Engineer: The binder covers a mostly helical, largely hydrophobic patch with charged residues at its edges. The target is an ankyrin repeat protein from the plant order Poales, possibly just one domain of it.

Target sequence: MQLAVIWNMLDVVKVLLEHDPSLGYLVSSKTNAPLLVSAAYRGNVEVAQEILNHCPDAPICNPDGWTMLHEAVFSRQEEFVDYILRTRYLHKLINMRDKDGDTALHIAVLKCDAKMVCALLAQKATNLTVANNKGALPENMLTCNTEQAKTLNWV

Starting minibinder, 71 residues: MRRRRRREQQEMVELVFELILEAKEAYRDGSEEEKIELRRELFEDVKEGKDPRFIRRKLRRRIRRYRRRRR

A model of the two together, with the target as the first chain:
């Protein structure tokens, strides 16, 4: 199952879930990542849709709160982010915080990904005022607690 | 020097936050459709990699036109 998700084997994923729906709840033994986070890592949108069709309550995040949206943003998977943002019942992900208190928007700013920042900010639900565990707002990720932040403070 | 493209992306990210906050303030009484259209134009220009100065000038011109019509 895990390899089928990573390698975008949609027909295999369909057959496996039709035979045994419990496979939608598998977690990687190496990374503790649920299948949806692995799909987000690879940008495998149709595989994620198939998993959620069979298993609507499939895990959406790692144990540390790293969601499939955090992963898609971090891995620069634009199509996967767009899929989440156009799918209304997934909008709960938009402002979810990981173990460091970071939202997906914090991650997009930290990575200096202007396209990803625009995609997230296009959503009405996106909260610009969520502070992470260090008290940083998303816009502060360029100037706060990073090597990039220290470099920028020279100017 | 090694991070020149990264600095350009960083400037664009800073610009996007600046312009979104400016537009939000100016269009507080605007319709939802006007707000969506404004954001769409901004984000399309960013996706196309247009010059940050051009993007700033274009949005500010649109905000000025909106304020005049309101009077």
């Amino acid at each position: 199952m895990q390899l089928a998700v990573i390698w975008n084997m949609l027909d295999v994923v369909k057959v496996l879930l039709e035979h045994d729906p419990s496979l939608g709840y598998l977690v990687s033994s190496k990374t503790n990542a649920p299948l949806l986070v692995s799909a987000a890592y690879r940008g495998n949108v149709e595989v994620a849709q198939e998993i959620l069709n069979h298993c609507p309550d499939a895990p959406i995040c790692n144990p540390d709160g790293w969601t499939m949206l955090h992963e898609a943003v971090f891995s620069r998977q634009e199509e996967f982010v767009d899929y989440i943002l156009r799918t209304r019942y997934l909008h709960k992900l938009i402002n979810m915080r990981d173990k460091d208190g970071d939202t997906a928007l914090h991650i997009a700013v930290l990575k200096c990904d202007a396209k990803m920042v625009c995609a997230l900010l296009a959503q009405k639900a996106t909260n610009l005022t969520v502070a992470n565990n260090k008290g940083a707002l998303p816009e502060n990720m360029l100037t706060c607690n990073t090597e990039q932040a220290k470099t920028l403070n020279w100017v | 020097m090694r991070r020149r493209r990264r600095r350009e992306q960083q400037e664009m990210v800073e610009l996007v936050f600046e312009l979104i906050l400016e537009a939000k303030e100016a269009y507080r009484d605007g319709s939802e459709e006007e707000k969506i259209e404004l954001r769409r134009e901004l984000f399309e220009d960013v996706k196309e990699g247009k010059d940050p100065r051009f993007i700033r000038r274009k949005l500010r011109r649109r905000i000025r036109r909106y304020r005049r019509r309101r009077r």

How do the two meet?

Analyst: All structures and outcomes here are computed, and none is measured. On the binder's first helix, V13 and F17 lie against a surface that includes target V109 and V117. Binder Q9, M12, E14 and V16 touch target C112, A114, L142 and C118, respectively. From the second helix, F43 and V46 cover the area around target C118.

Engineer: Each candidate mutates the working design, meaning the best binder so far. What does Q10V + M12F do?

Analyst: It comes out behind in the prediction. Binder Q10 grazes target C112 and L142, and M12 rests on target A114. The mutant has no reliable placement, so I can't describe new contacts or assign the loss to either mutation.

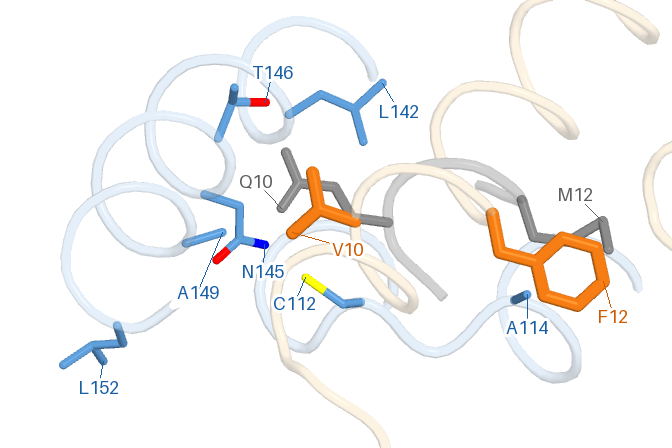
Q10V + M12F near target C112, A114 and L142, with old side chains gray, new ones orange and target residues blue. The close-ups each come from a single predicted structure, whose polar contacts are dashed; only those that persist from model to model count as bonds in the text.

Engineer: And R3E + L21K, both in the first helix?

Analyst: The predicted effect is positive, and both join the working design. L21 only skims target L128 and E139, whereas K21 forms a salt bridge with E139. Position 3 makes no lasting contact either way. The new charge pair is a plausible cause, though neither mutation is tried alone.

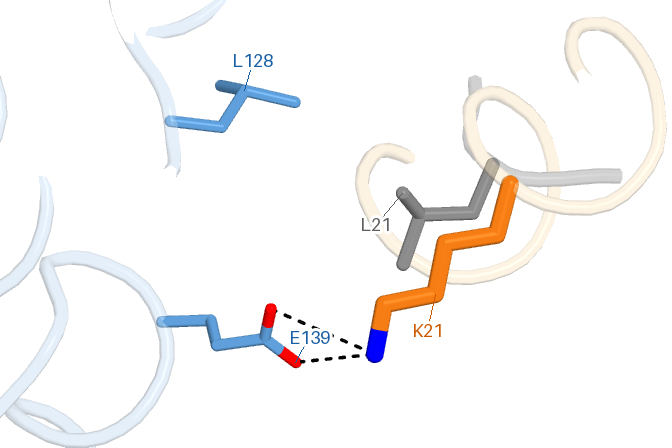
L21K beside target L128 and E139.

Engineer: What about R39V, in the second helix?

Analyst: Predicted affinity is much lower, so R39 stays. The arginine only brushes target L121, yet the valine version has no dependable bound arrangement. That faint contact hardly explains the loss; valine's poor fit to helices may contribute.

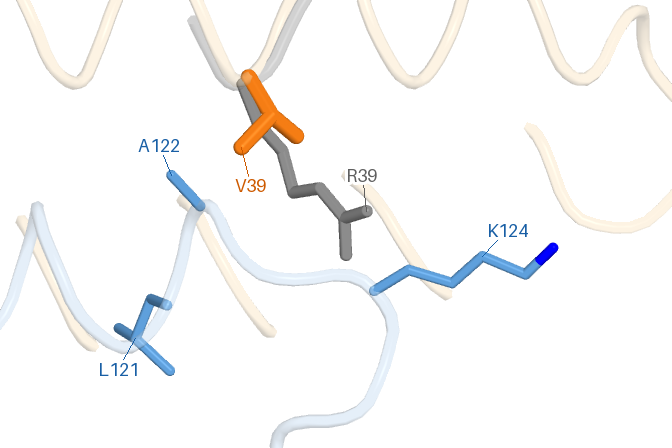
R39V laid onto the earlier design's pose, near target L121, A122 and K124.

Engineer: How does Q9R + F17H fare?

Analyst: It falls far behind in the prediction, and its position on the target is uncertain. Q9 normally touches target C112, and F17 covers target V109, V117 and E139. A smaller, more polar histidine probably suits those valines poorly, but the arginine may share the blame.

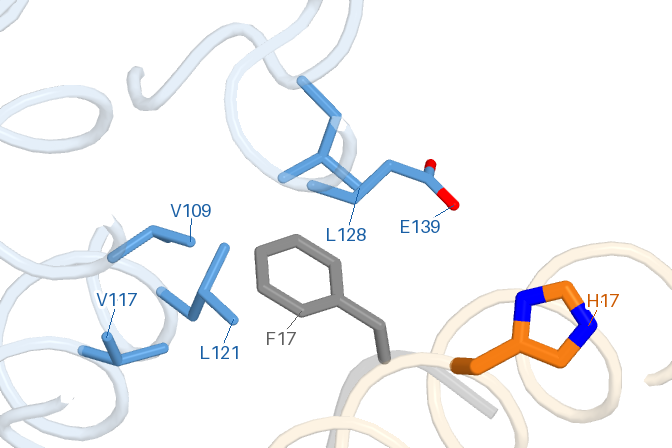
F17H laid onto the earlier design's pose, among target V109, V117, L121 and E139.

Engineer: What happens with R2K?

Analyst: Predicted affinity is essentially unchanged, and R2 remains. Both side chains are positive, and neither keeps contact with the target from the start of the first helix.

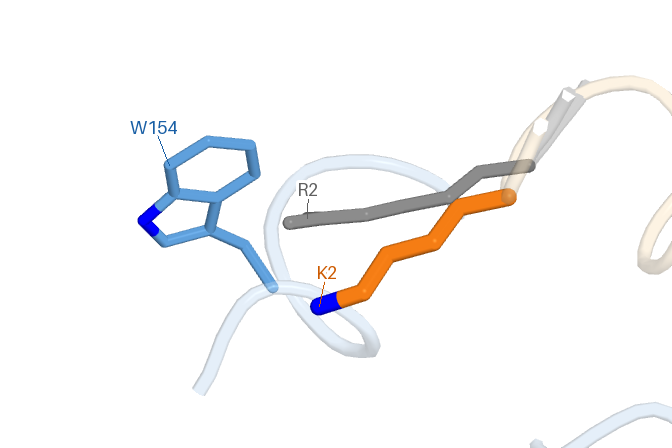
R2K with target W154.

Engineer: And I20V, farther along that helix?

Analyst: It comes out level in the prediction, so I20 stays. Either residue lightly touches target L121 and L128. Binder F17 adds a contact with target P138, without evident benefit.

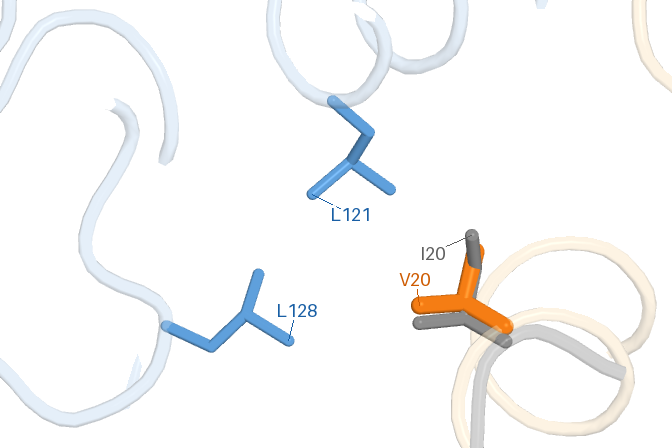
I20V beside target L121 and L128.

Engineer: What does F43W do in the second helix?

Analyst: The predicted effect is neutral, and it isn't adopted. The larger ring keeps target C118 and A122 and trades L121 for A119. Binder F17, I36 and R39 gain target P138, K124 and A122, respectively, while V13 loses target V109. The interface seems to adjust without improving.

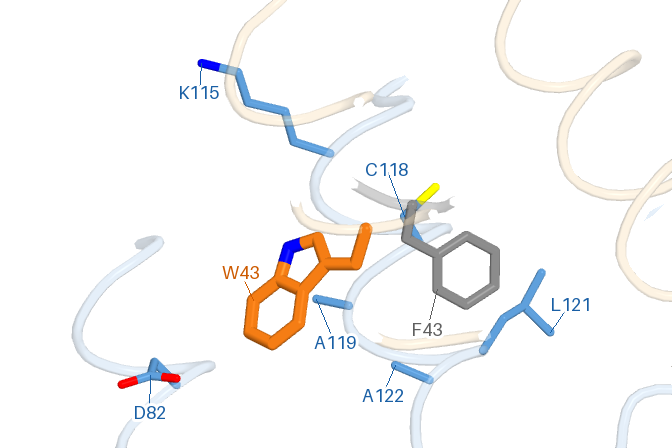
F43W near target C118, A119, L121 and A122.

Engineer: How about Q9L?

Analyst: Predicted affinity is lower. Glutamine sits against target C112, while leucine scarcely reaches it. In the starting design Q9 also hydrogen-bonds to the backbone of target A114, which a leucine side chain cannot do, so the amide may matter.

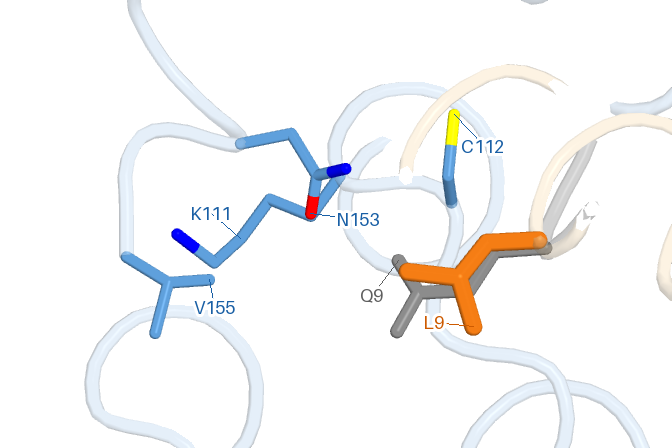
Q9L near target K111 and C112.

Engineer: What does V13F give?

Analyst: A strongly negative predicted effect. V13 nestles among target V109, C112, A114, V117 and L142, and with phenylalanine no convincing complex emerges. The ring is probably too large for that space.

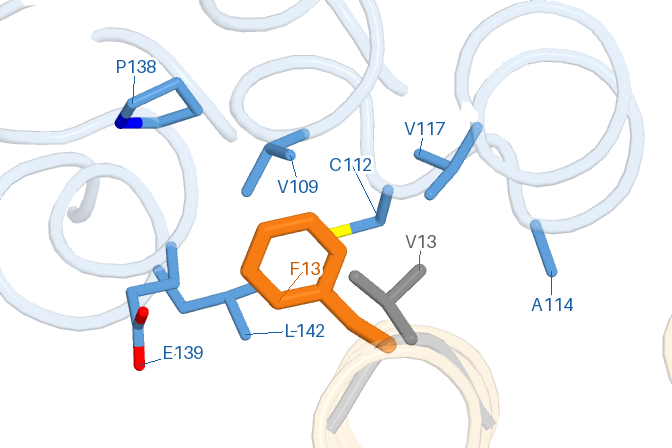
V13F laid onto the earlier design's pose, among target V109, C112, A114, V117 and L142.

Engineer: And V13I?

Analyst: That comes out ahead in the prediction and enters the working design. Isoleucine touches the same target residues as valine. Its extra carbon may fill the hollow more snugly, where an aromatic ring would overfill it.

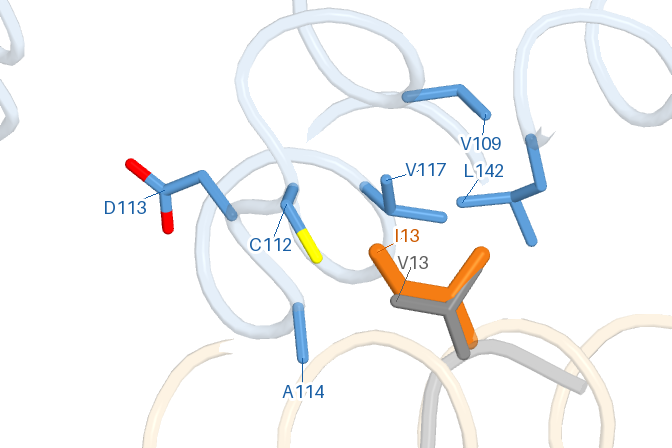
V13I among target V109, C112, A114, V117 and L142.

Engineer: What about Q10F, one turn earlier?

Analyst: The predicted effect is negative, so Q10 stays. Both residues lie against target L142, so the contacts don't explain it. Both candidates that make this position hydrophobic lose ground, which may reflect a preference for polarity, although the earlier one also changes M12.

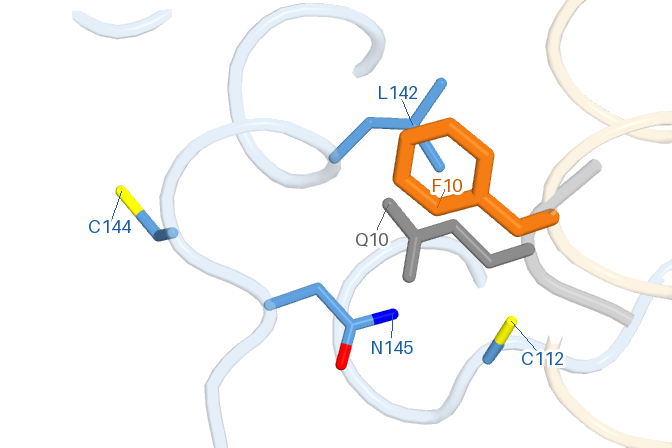
Q10F near target C112 and L142.

Engineer: How does K35E, a charge reversal in the second helix, turn out?

Analyst: Predicted affinity is higher, and E35 is carried forward. Neither residue holds a direct contact with the target in this comparison. Elsewhere, R39 gains a hydrogen bond to the backbone of target L121, F17 reaches target L105, and F43 trades target L121 for A119. The benefit may come from slightly different seating.

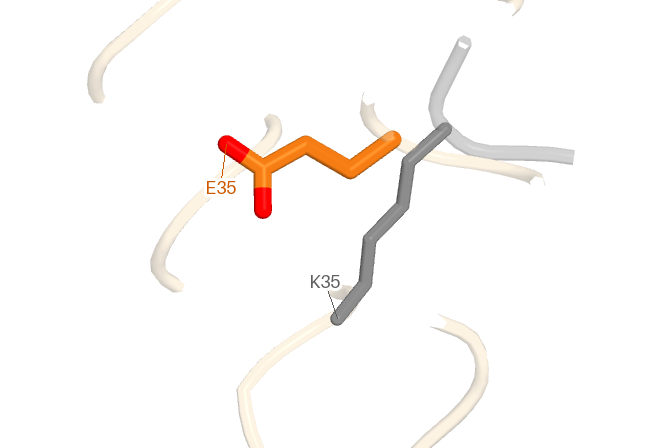
K35E, with no target residue close enough to be drawn.

Engineer: And A23I, back in the first helix?

Analyst: It finishes ahead in the prediction and is kept. Position 23 has no stable target contact before or after. However, binder E35 now forms a salt bridge with target K124, while F43 loses target A122. The bulkier residue may shift how the binder's helices sit, which would make the effect indirect.

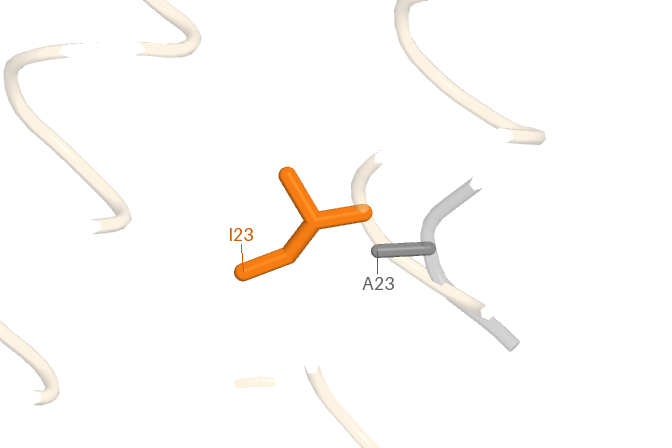
A23I, with no target residue near enough to show.

Engineer: What does K50R do?

Analyst: It makes no appreciable difference to predicted affinity, and K50 stays. This loop position keeps its charge and engages the target in neither form.

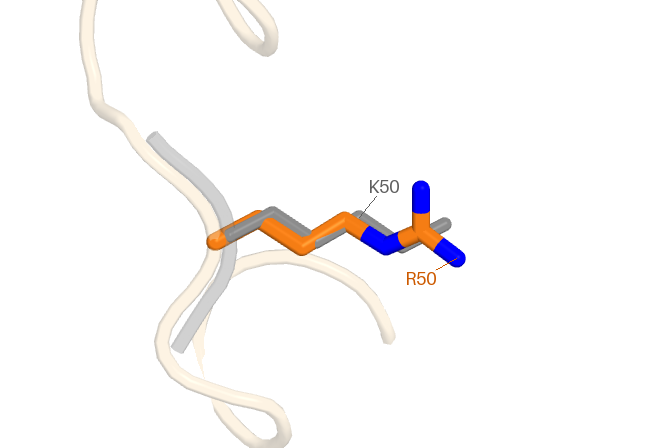
K50R, with no target residue within drawing range.

Engineer: What about F17K + E35A?

Analyst: The predicted effect is sharply negative, with no trustworthy placement of the binder. F17 spans a broad patch that includes target L105, V109, V117, L121 and L128, and E35 pairs with target K124. Lysine would bring a charge onto that hydrophobic surface, and alanine cannot form the salt bridge. Either or both could account for the loss.

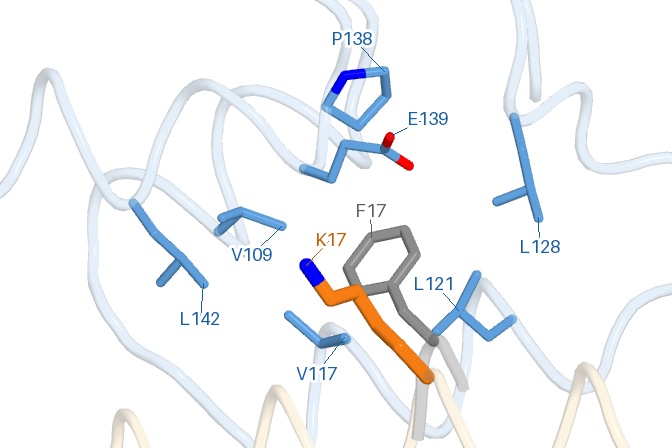
F17K near target V109, V117, L121, L128, P138 and E139.

Engineer: How does F43L compare?

Analyst: It is about even in the prediction, so F43 remains. Leucine keeps target C118 and A119 and adds A122, while binder K47 gains a salt bridge with target D82. An aromatic ring appears unnecessary here.

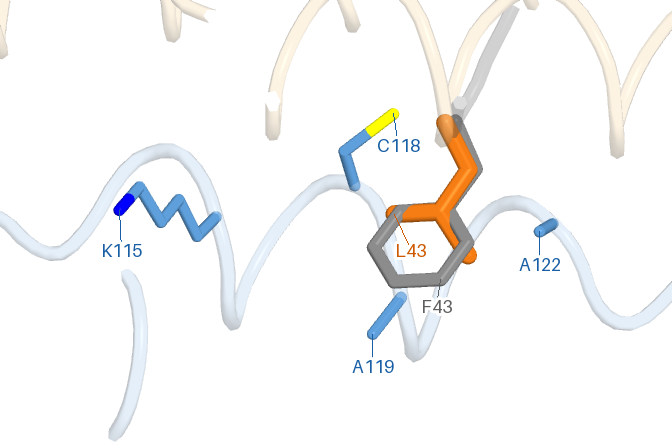
F43L beside target C118, A119 and A122.

Engineer: And F43I?

Analyst: Predicted affinity is far lower. Isoleucine meets the same target residues as leucine, and binder K21 adds a contact with target L128, so the contacts don't account for it. Unlike phenylalanine, tryptophan and leucine, isoleucine branches next to the backbone, which may fit badly at this spot in the helix.

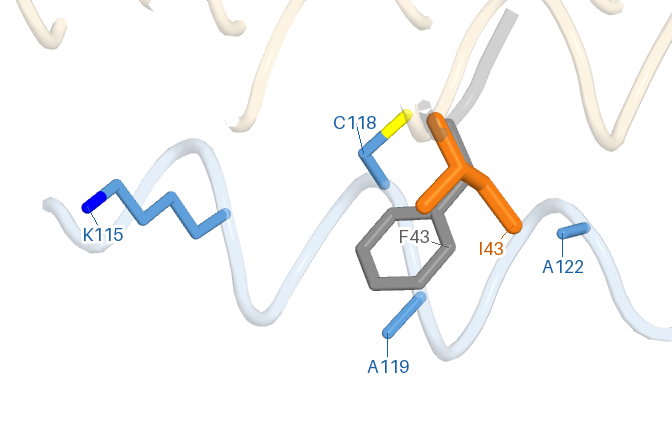
F43I beside target C118, A119 and A122.

Engineer: What about L42I, next door?

Analyst: It comes out behind in the prediction, and L42 stays. Leucine rests against target C118, whereas isoleucine only grazes it. Moving the branch toward the backbone probably draws bulk away from that contact.

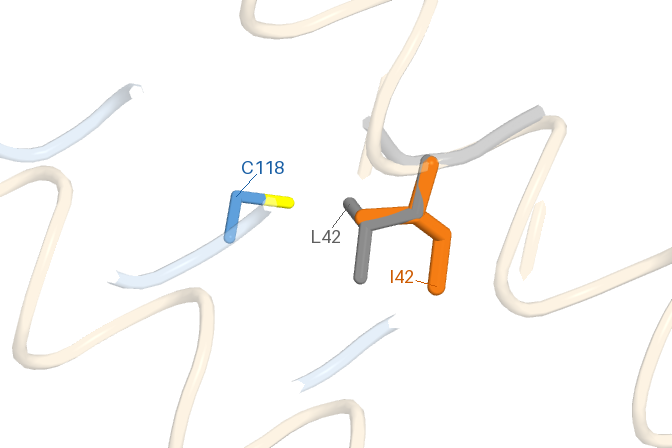
L42I beside target C118.

Engineer: Which design is best overall?

Analyst: The one carrying R3E + V13I + L21K + A23I + K35E. It comes out far ahead of the start in the prediction, with a confidently modelled interface.

Its sequence: MRERRRREQQEMIELVFELIKEIKEAYRDGSEEEEIELRRELFEDVKEGKDPRFIRRKLRRRIRRYRRRRR

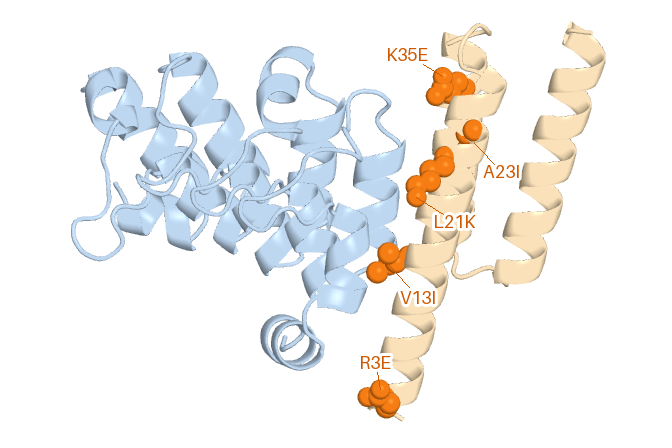
The final complex, with the target pale blue, the binder pale orange and side chains that differ from the start as orange spheres.

Engineer: So what does this target want from a binder?

Analyst: The predictions favor a closely fitted hydrophobic center. At binder position 13, against target A114, V117 and L142, isoleucine does better than valine. F17 covers the neighboring leucines and valines, though its replacements are only tried alongside other mutations. Around target C118, the predictions favor leucine at binder position 42 and accept phenylalanine, tryptophan or leucine at 43.

At the edges they favor polar partners: binder Q9 and Q10 by target C112, R39 by the backbone of target L121, K21 opposite target E139, and E35 opposite target K124. Isoleucine at binder position 23 also helps, apparently indirectly.

They argue against phenylalanine at binder positions 10 and 13, leucine at 9, and probably polar or charged side chains at 17. They also disfavor branching next to the backbone at 39, 42 and 43, even though that same shape suits position 13.